User: The target is an IrrE N-terminal-like domain-containing protein: MTRFNPWHYLRTHHPHLKVDFVDLGRIGCVGRWTHNGIQLDRTCNQRERRVGLTHELCHVESGPMPLDARTAIFEERAIELRTAQLLITVEQLAPALIENDQRIDDNTAEALWVTLPVLKTRLERLTPEEHAYIQRRIASTN

The starting minibinder is: MDLERVKSTLALGNKFFDTWEGSDNAYEEAYGHYQKLQDSAEDGDAEKAAYYADELEYEIKKALS

Predicted complex (target, then binder):
């Protein structure tokens, strides 16, 4: 099963969109989308870069954030969910949970090549259909 | 500027990206140099284009080793 590669997605769908690695620590963000392209914090590890690029690509595809602050909060949460869904399919999630005794920790996040917050978001916001699939997969390994 | 080298090196990069199933890190490093090679060639900067063509070839060889 092929893992989502945000660099491949970038090349395929946004070949003119540049990514630059800069020091974003003073701004307090991991990444951002500017008129000059995507910037990622240069101190990030590979998993954080994968998450960060995917998140900014979701912003690029959703367009400018709403002006209304409450709507912007919901949009950001929607982007966080879509990021987690792109990075972790349910077909990837079930085996990772089984192999890690259903622990929700950094070892499970590393097996999925994501950060722990992304794994937690994915699990907390499963659809009923996704939840049922995972339960079937866990039951069948027995 | 060696336009044939630029074209062949970009083609090597595209073949790598189209077929690579390894780490995202190797893809990331190669693609960074690929974009800089394109930019350097568009700018007509022969020295930078040769440098980034060398870097792209190196990253691909490293990933495939």
């Amino acid at each position: 099963m092929t893992r989502f590669n945000p660099w491949h997605y970038l090349r395929t769908h946004h070949p003119h969109l540049k990514v630059d690695f800069v020091d974003l620590g003073r701004i307090g963000c991991v990444g951002r989308w500017t008129h000059n392209g995507i910037q990622l914090d240069r101190t990030c590890n590979q998993r954080e870069r994968r998450v960060g690029l995917t998140h900014e690509l979701c912003h690029v595809e959703s367009g400018p954030m709403p002006l209304d602050a409450r709507t912007a909060i919901f949009e950001e949460r929607a982007i966080e969910l879509r990021t987690a869904q792109l990075l972790i399919t349910v077909e990837q999630l079930a085996p990772a949970l089984i192999e890690n005794d259903q622990r929700i920790d950094d070892n499970t996040a590393e097996a999925l090549w994501v950060t722990l917050p992304v794994l937690k978001t994915r699990l907390e916001r499963l659809t009923p259909e996704e939840h049922a699939y995972i339960q079937r997969r866990i039951a069948s390994t027995n | 500027m060696d336009l044939e080298r630029v074209k062949s090196t970009l083609a090597l990069g595209n073949k790598f990206f189209d077929t690579w199933e390894g780490s995202d890190n190797a893809y990331e490093e190669a693609y960074g140099h690929y974009q800089k090679l394109q930019d350097s060639a568009e700018d007509g900067d022969a020295e930078k284009a040769a440098y980034y063509a060398d870097e792209l070839e190196y990253e691909i060889k490293k990933a495939l080793s």

All structures and binding effects here are computed, not measured.

Does a binder with F to E at position 17 outperform the starting design?

Expert: No, it is predicted to underperform badly. F17, on the binder's first helix, rests against target R11, and the mutant has no reliable placement. Glutamate could pair with arginine, but apparently cannot replace the broad aromatic surface.

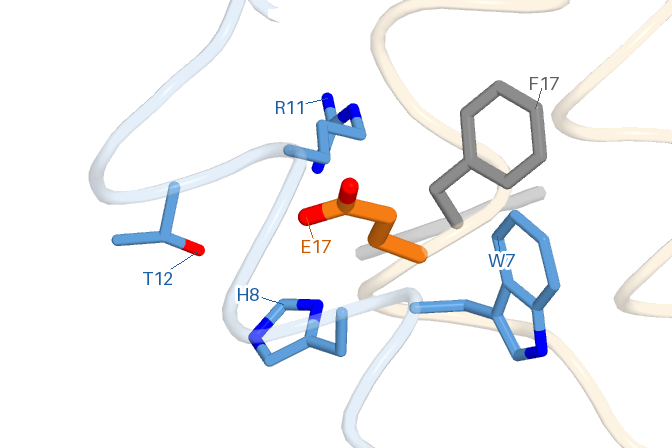
F to E at position 17 is overlaid on the earlier pose, with the old side chain gray, the new one orange and target W7, H8, R11 and T12 blue. Throughout, dashed lines are the polar contacts of just the one model drawn; the text goes by what most predictions agree on, which may be fewer bonds.

User: Do E to G at position 28 and E to I at position 29 make a better binder?

Expert: Yes, this is the better predicted binder. On the second helix, E28 touches target W7, F21 and R49, hydrogen bonding to W7 and forming a salt bridge with R49. G28 only grazes W7, and neither residue at position 29 makes steady contact. The contacts don't explain the gain, and neither mutation can take sole credit. Both enter the working design.

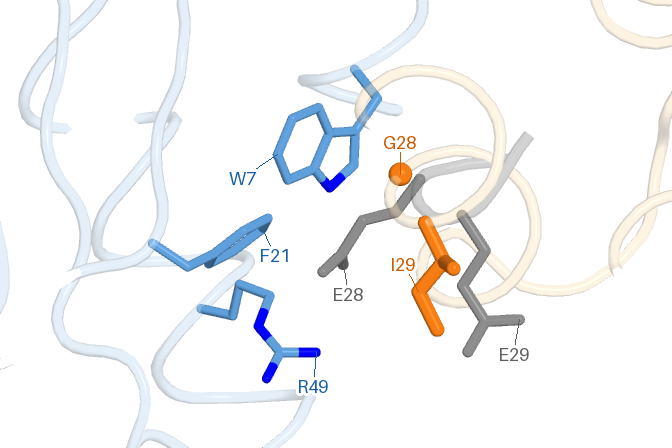
E to G at position 28 and E to I at position 29 appear with target W7, F21 and R49.

User: What happens with D to E at position 24 and Y to K at position 27?

Expert: Predicted binding deteriorates sharply. Binder D24 touches target N5 and pairs with R50, while binder Y27 lies against target W7 and H8, hydrogen bonding to H8. The mutant docks uncertainly, and the longer acid, the lost ring or both could be responsible.

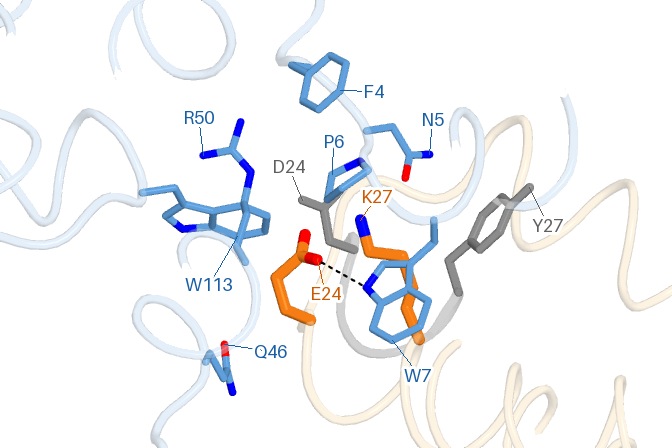
D to E at position 24 and Y to K at position 27 appear with target N5, W7 and R50.

User: Would N to Y at position 14 and F to S at position 17 make the complex more or less stable?

Expert: Much less stable, by prediction, with no dependable pose. Binder N14 hydrogen bonds to target R11, which binder F17 also touches. A bulky tyrosine and a small serine may disrupt that arrangement, though their effects cannot be separated.

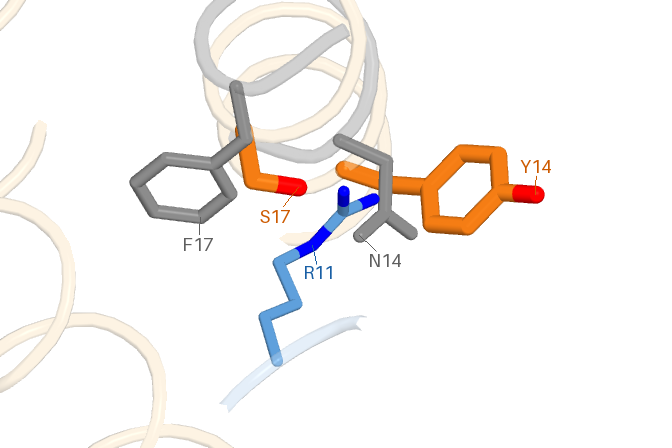
N to Y at position 14 and F to S at position 17 are overlaid on the earlier pose beside target R11.

User: Does D to T at position 39 outperform the working design?

Expert: No, it is predicted to underperform. D39, on the binder's second helix, forms a salt bridge with target K18. Neutral threonine hardly reaches that lysine, so the lost charge pairing is the likely cost.

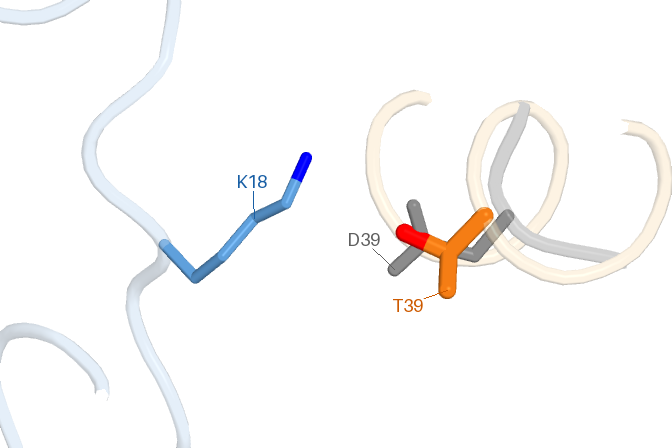
D to T at position 39 appears with target K18.

User: Is the mutant with N to L at position 14 a better binder?

Expert: No, it is predicted to be far poorer. Leucine's side chain cannot hydrogen bond and only brushes target R11. Binder Y27 gains a hydrogen bond to R11, which seems insufficient compensation in this design.

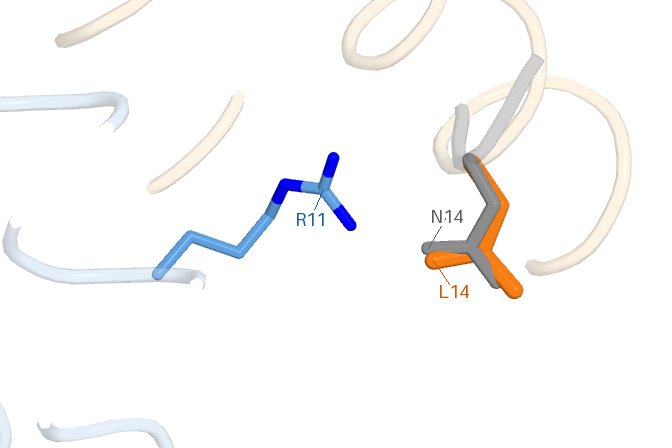
N to L at position 14 appears with target R11.

User: What happens when the binder carries Y to S at position 27?

Expert: Modelled binding falls steeply, and the placement becomes uncertain. Serine keeps a hydroxyl but is probably too short to cover target W7 and H8 or reproduce the hydrogen bond to H8.

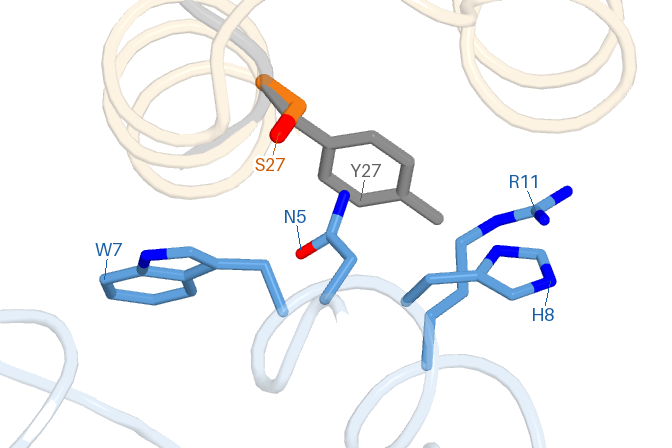
Y to S at position 27 is overlaid on the earlier pose near target W7 and H8.

User: Would N to H at position 14 and Y to I at position 31 stabilize or destabilize the complex?

Expert: They are predicted to destabilize it greatly, leaving no clear pose. Binder Y31 lies against target L10 and R11, and branched isoleucine may fit there less well than a flat ring. Histidine could also disturb position 14's hydrogen bond to R11, so the cause is unresolved.

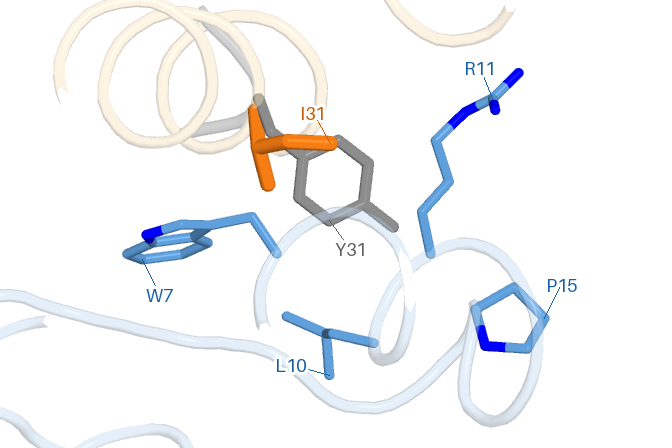
Y to I at position 31 is overlaid on the earlier pose near target L10 and R11.

User: Does D to K at position 18 outperform the working design?

Expert: No, its predicted binding is far weaker, without a settled pose. D18, on the binder's first helix, forms a salt bridge with target R11. Lysine reverses the charge, plausibly turning attraction into repulsion.

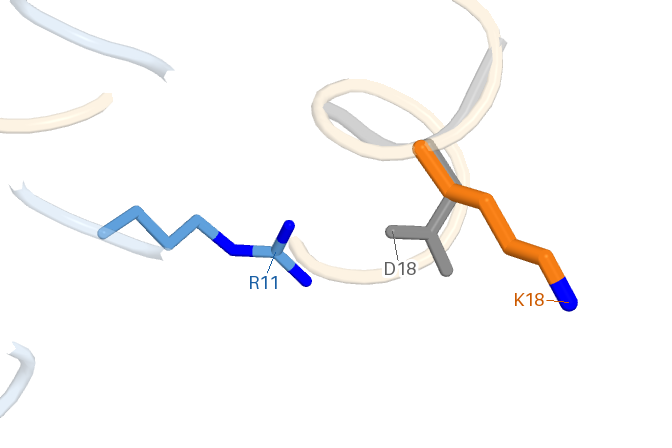
D to K at position 18 is overlaid on the earlier pose beside target R11.

User: Do N to L at position 25 and Y to S at position 27 make a better binder?

Expert: No, a much poorer one is predicted, with uncertain docking. Binder N25 touches target Q46 and hydrogen bonds to R49, a bond leucine's side chain cannot make. Serine at position 27 is already very damaging alone, so leucine's share is unknown.

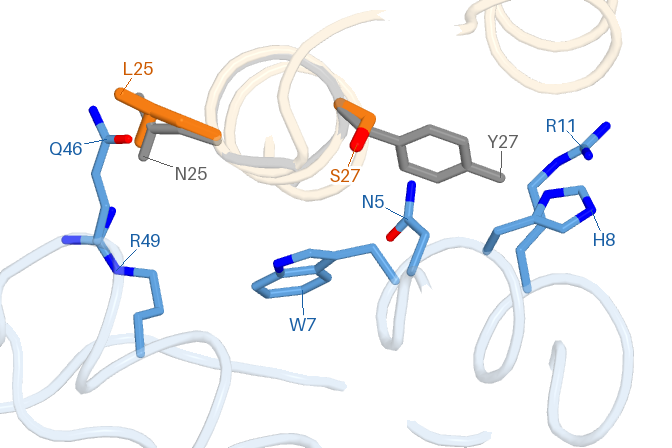
N to L at position 25 and Y to S at position 27 are overlaid on the earlier pose near target W7, H8, Q46 and R49.

User: What happens with N to D at position 25 and Y to Q at position 27?

Expert: Binding is expected to deteriorate greatly, and no trustworthy pose emerges. Aspartate could in principle pair with target R49, but glutamine lacks the ring that covers target W7 and H8. That loss may dominate, though neither mutation is isolated.

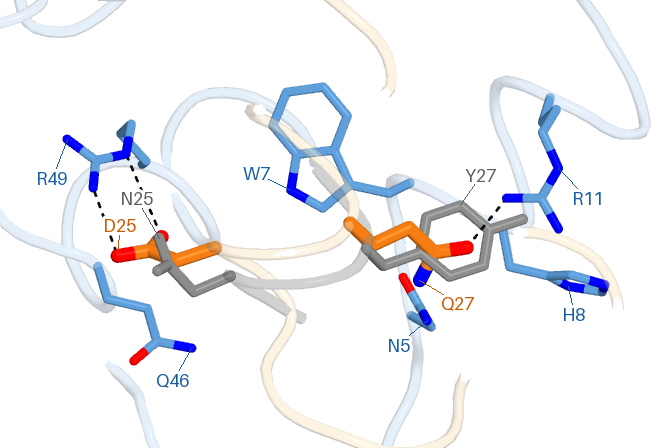
N to D at position 25 and Y to Q at position 27 appear with target W7, H8, Q46 and R49.

User: With only D to E at position 24, would the complex be more or less stable?

Expert: Far less stable in the prediction, with no reliable placement. The charge is unchanged, which suggests that fitting against target N5 while pairing with R50 depends on aspartate's shorter reach.

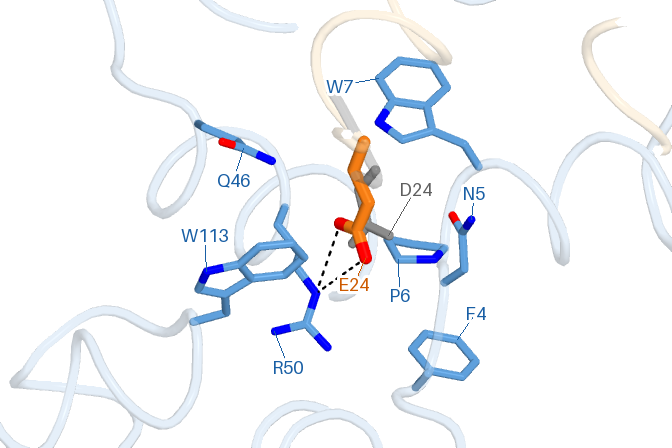
D to E at position 24 appears with target N5, Q46 and R50.

User: Does the mutant with N to M at position 25 and G to Y at position 28 outperform the working design?

Expert: No, it is predicted to fall far behind, and its pose is unresolved. Methionine lacks the amide that hydrogen bonds to target R49, and tyrosine may crowd target W7, which glycine only skims. Either could account for the loss.

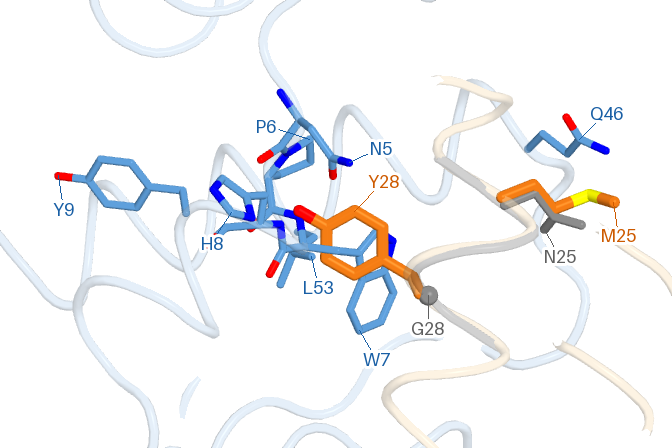
N to M at position 25 and G to Y at position 28 are overlaid on the earlier pose near target W7 and Q46.

User: Does Y to K at position 27 alone make a better binder?

Expert: No, it makes a far poorer predicted binder, with no convincing pose. Lysine has the length that serine lacks, so the shared outcome suggests that target W7 and H8 favor tyrosine's ring and the hydroxyl it positions.

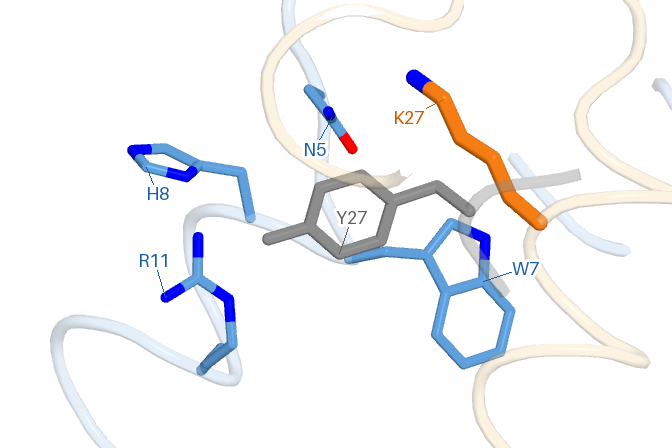
Y to K at position 27 appears with target W7 and H8.

User: What happens with G to V at position 28 and Q to M at position 35?

Expert: Computed binding drops sharply, and docking is uncertain. Binder Q35 hydrogen bonds to the backbone of target L17 and V19 and leans on K18. Methionine cannot reproduce those bonds, while valine may crowd target W7. Their separate costs are unknown.

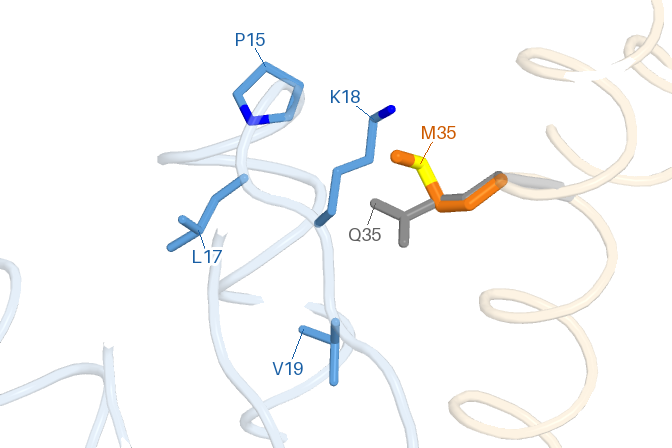
Q to M at position 35 is overlaid on the earlier pose near target L17, K18 and V19.

User: Would G to V at position 32 make the complex more or less stable?

Expert: Much more stable, by prediction. G32, on the binder's second helix, has no lasting target contact, whereas V32 nestles against target W7 and F21. Valine probably fills a gap and buries these aromatic surfaces. This mutation joins the working design.

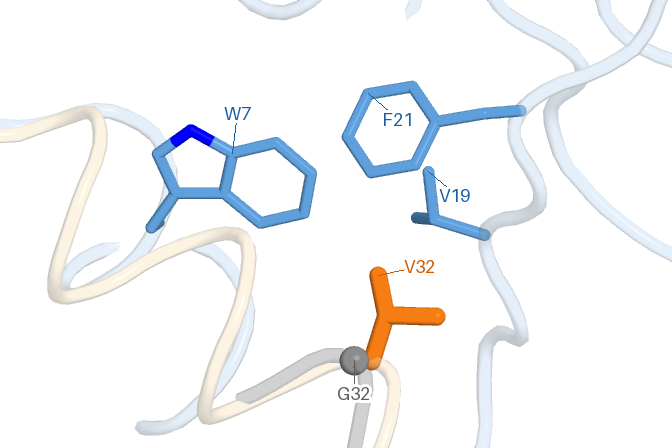
G to V at position 32 appears with target W7, V19 and F21.

User: Does N to L at position 14 outperform this working design?

Expert: No, they are predicted to perform alike, so N14 stays. Leucine again gives up the hydrogen bond to target R11 for a glancing contact, and binder Y27 again gains one. The same exchange is costly without V32, so the added packing may make the interface more tolerant.

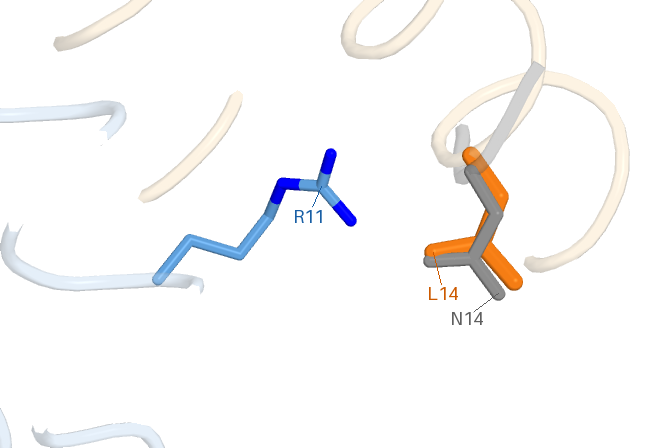
N to L at position 14 is shown beside target R11.

User: Which design is best overall?

Expert: The best combines E to G at position 28, E to I at position 29 and G to V at position 32. It is predicted to bind far better than the start, with a confidently modelled interface that also pairs binder K36 with target D20.

Its sequence is: MDLERVKSTLALGNKFFDTWEGSDNAYGIAYVHYQKLQDSAEDGDAEKAAYYADELEYEIKKALS

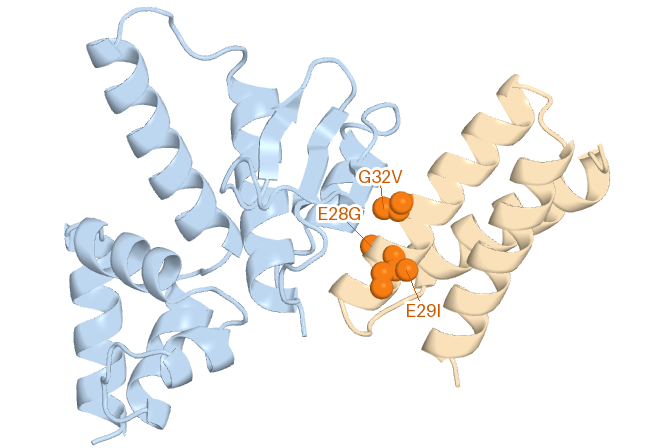
The whole final complex shows the target in pale blue and the binder in pale orange, with side chains that differ from the start as orange spheres.

User: What does this target want from a binder?

Expert: The predictions favor a compact hydrophobic residue, V32, against target W7 and F21, along with aromatic rings: binder Y27 against target W7 and H8, and binder F17 against target R11. They also favor aspartates at binder positions 18, 24 and 39, paired with target R11, R50 and K18 respectively.

Binder N25, Y31 and Q35 look worth keeping for their hydrogen bonds or packing, and G28 with I29 is preferred to two glutamates, though all of that evidence comes from paired mutations. Binder N14 matters greatly without V32, but leucine is tolerated there once V32 is present.

The predictions argue against removing the rings at positions 17 and 27, reversing the charge at 18, lengthening the acid at 24 or losing it at 39. Added bulk at 28 is suspect too, with less certainty.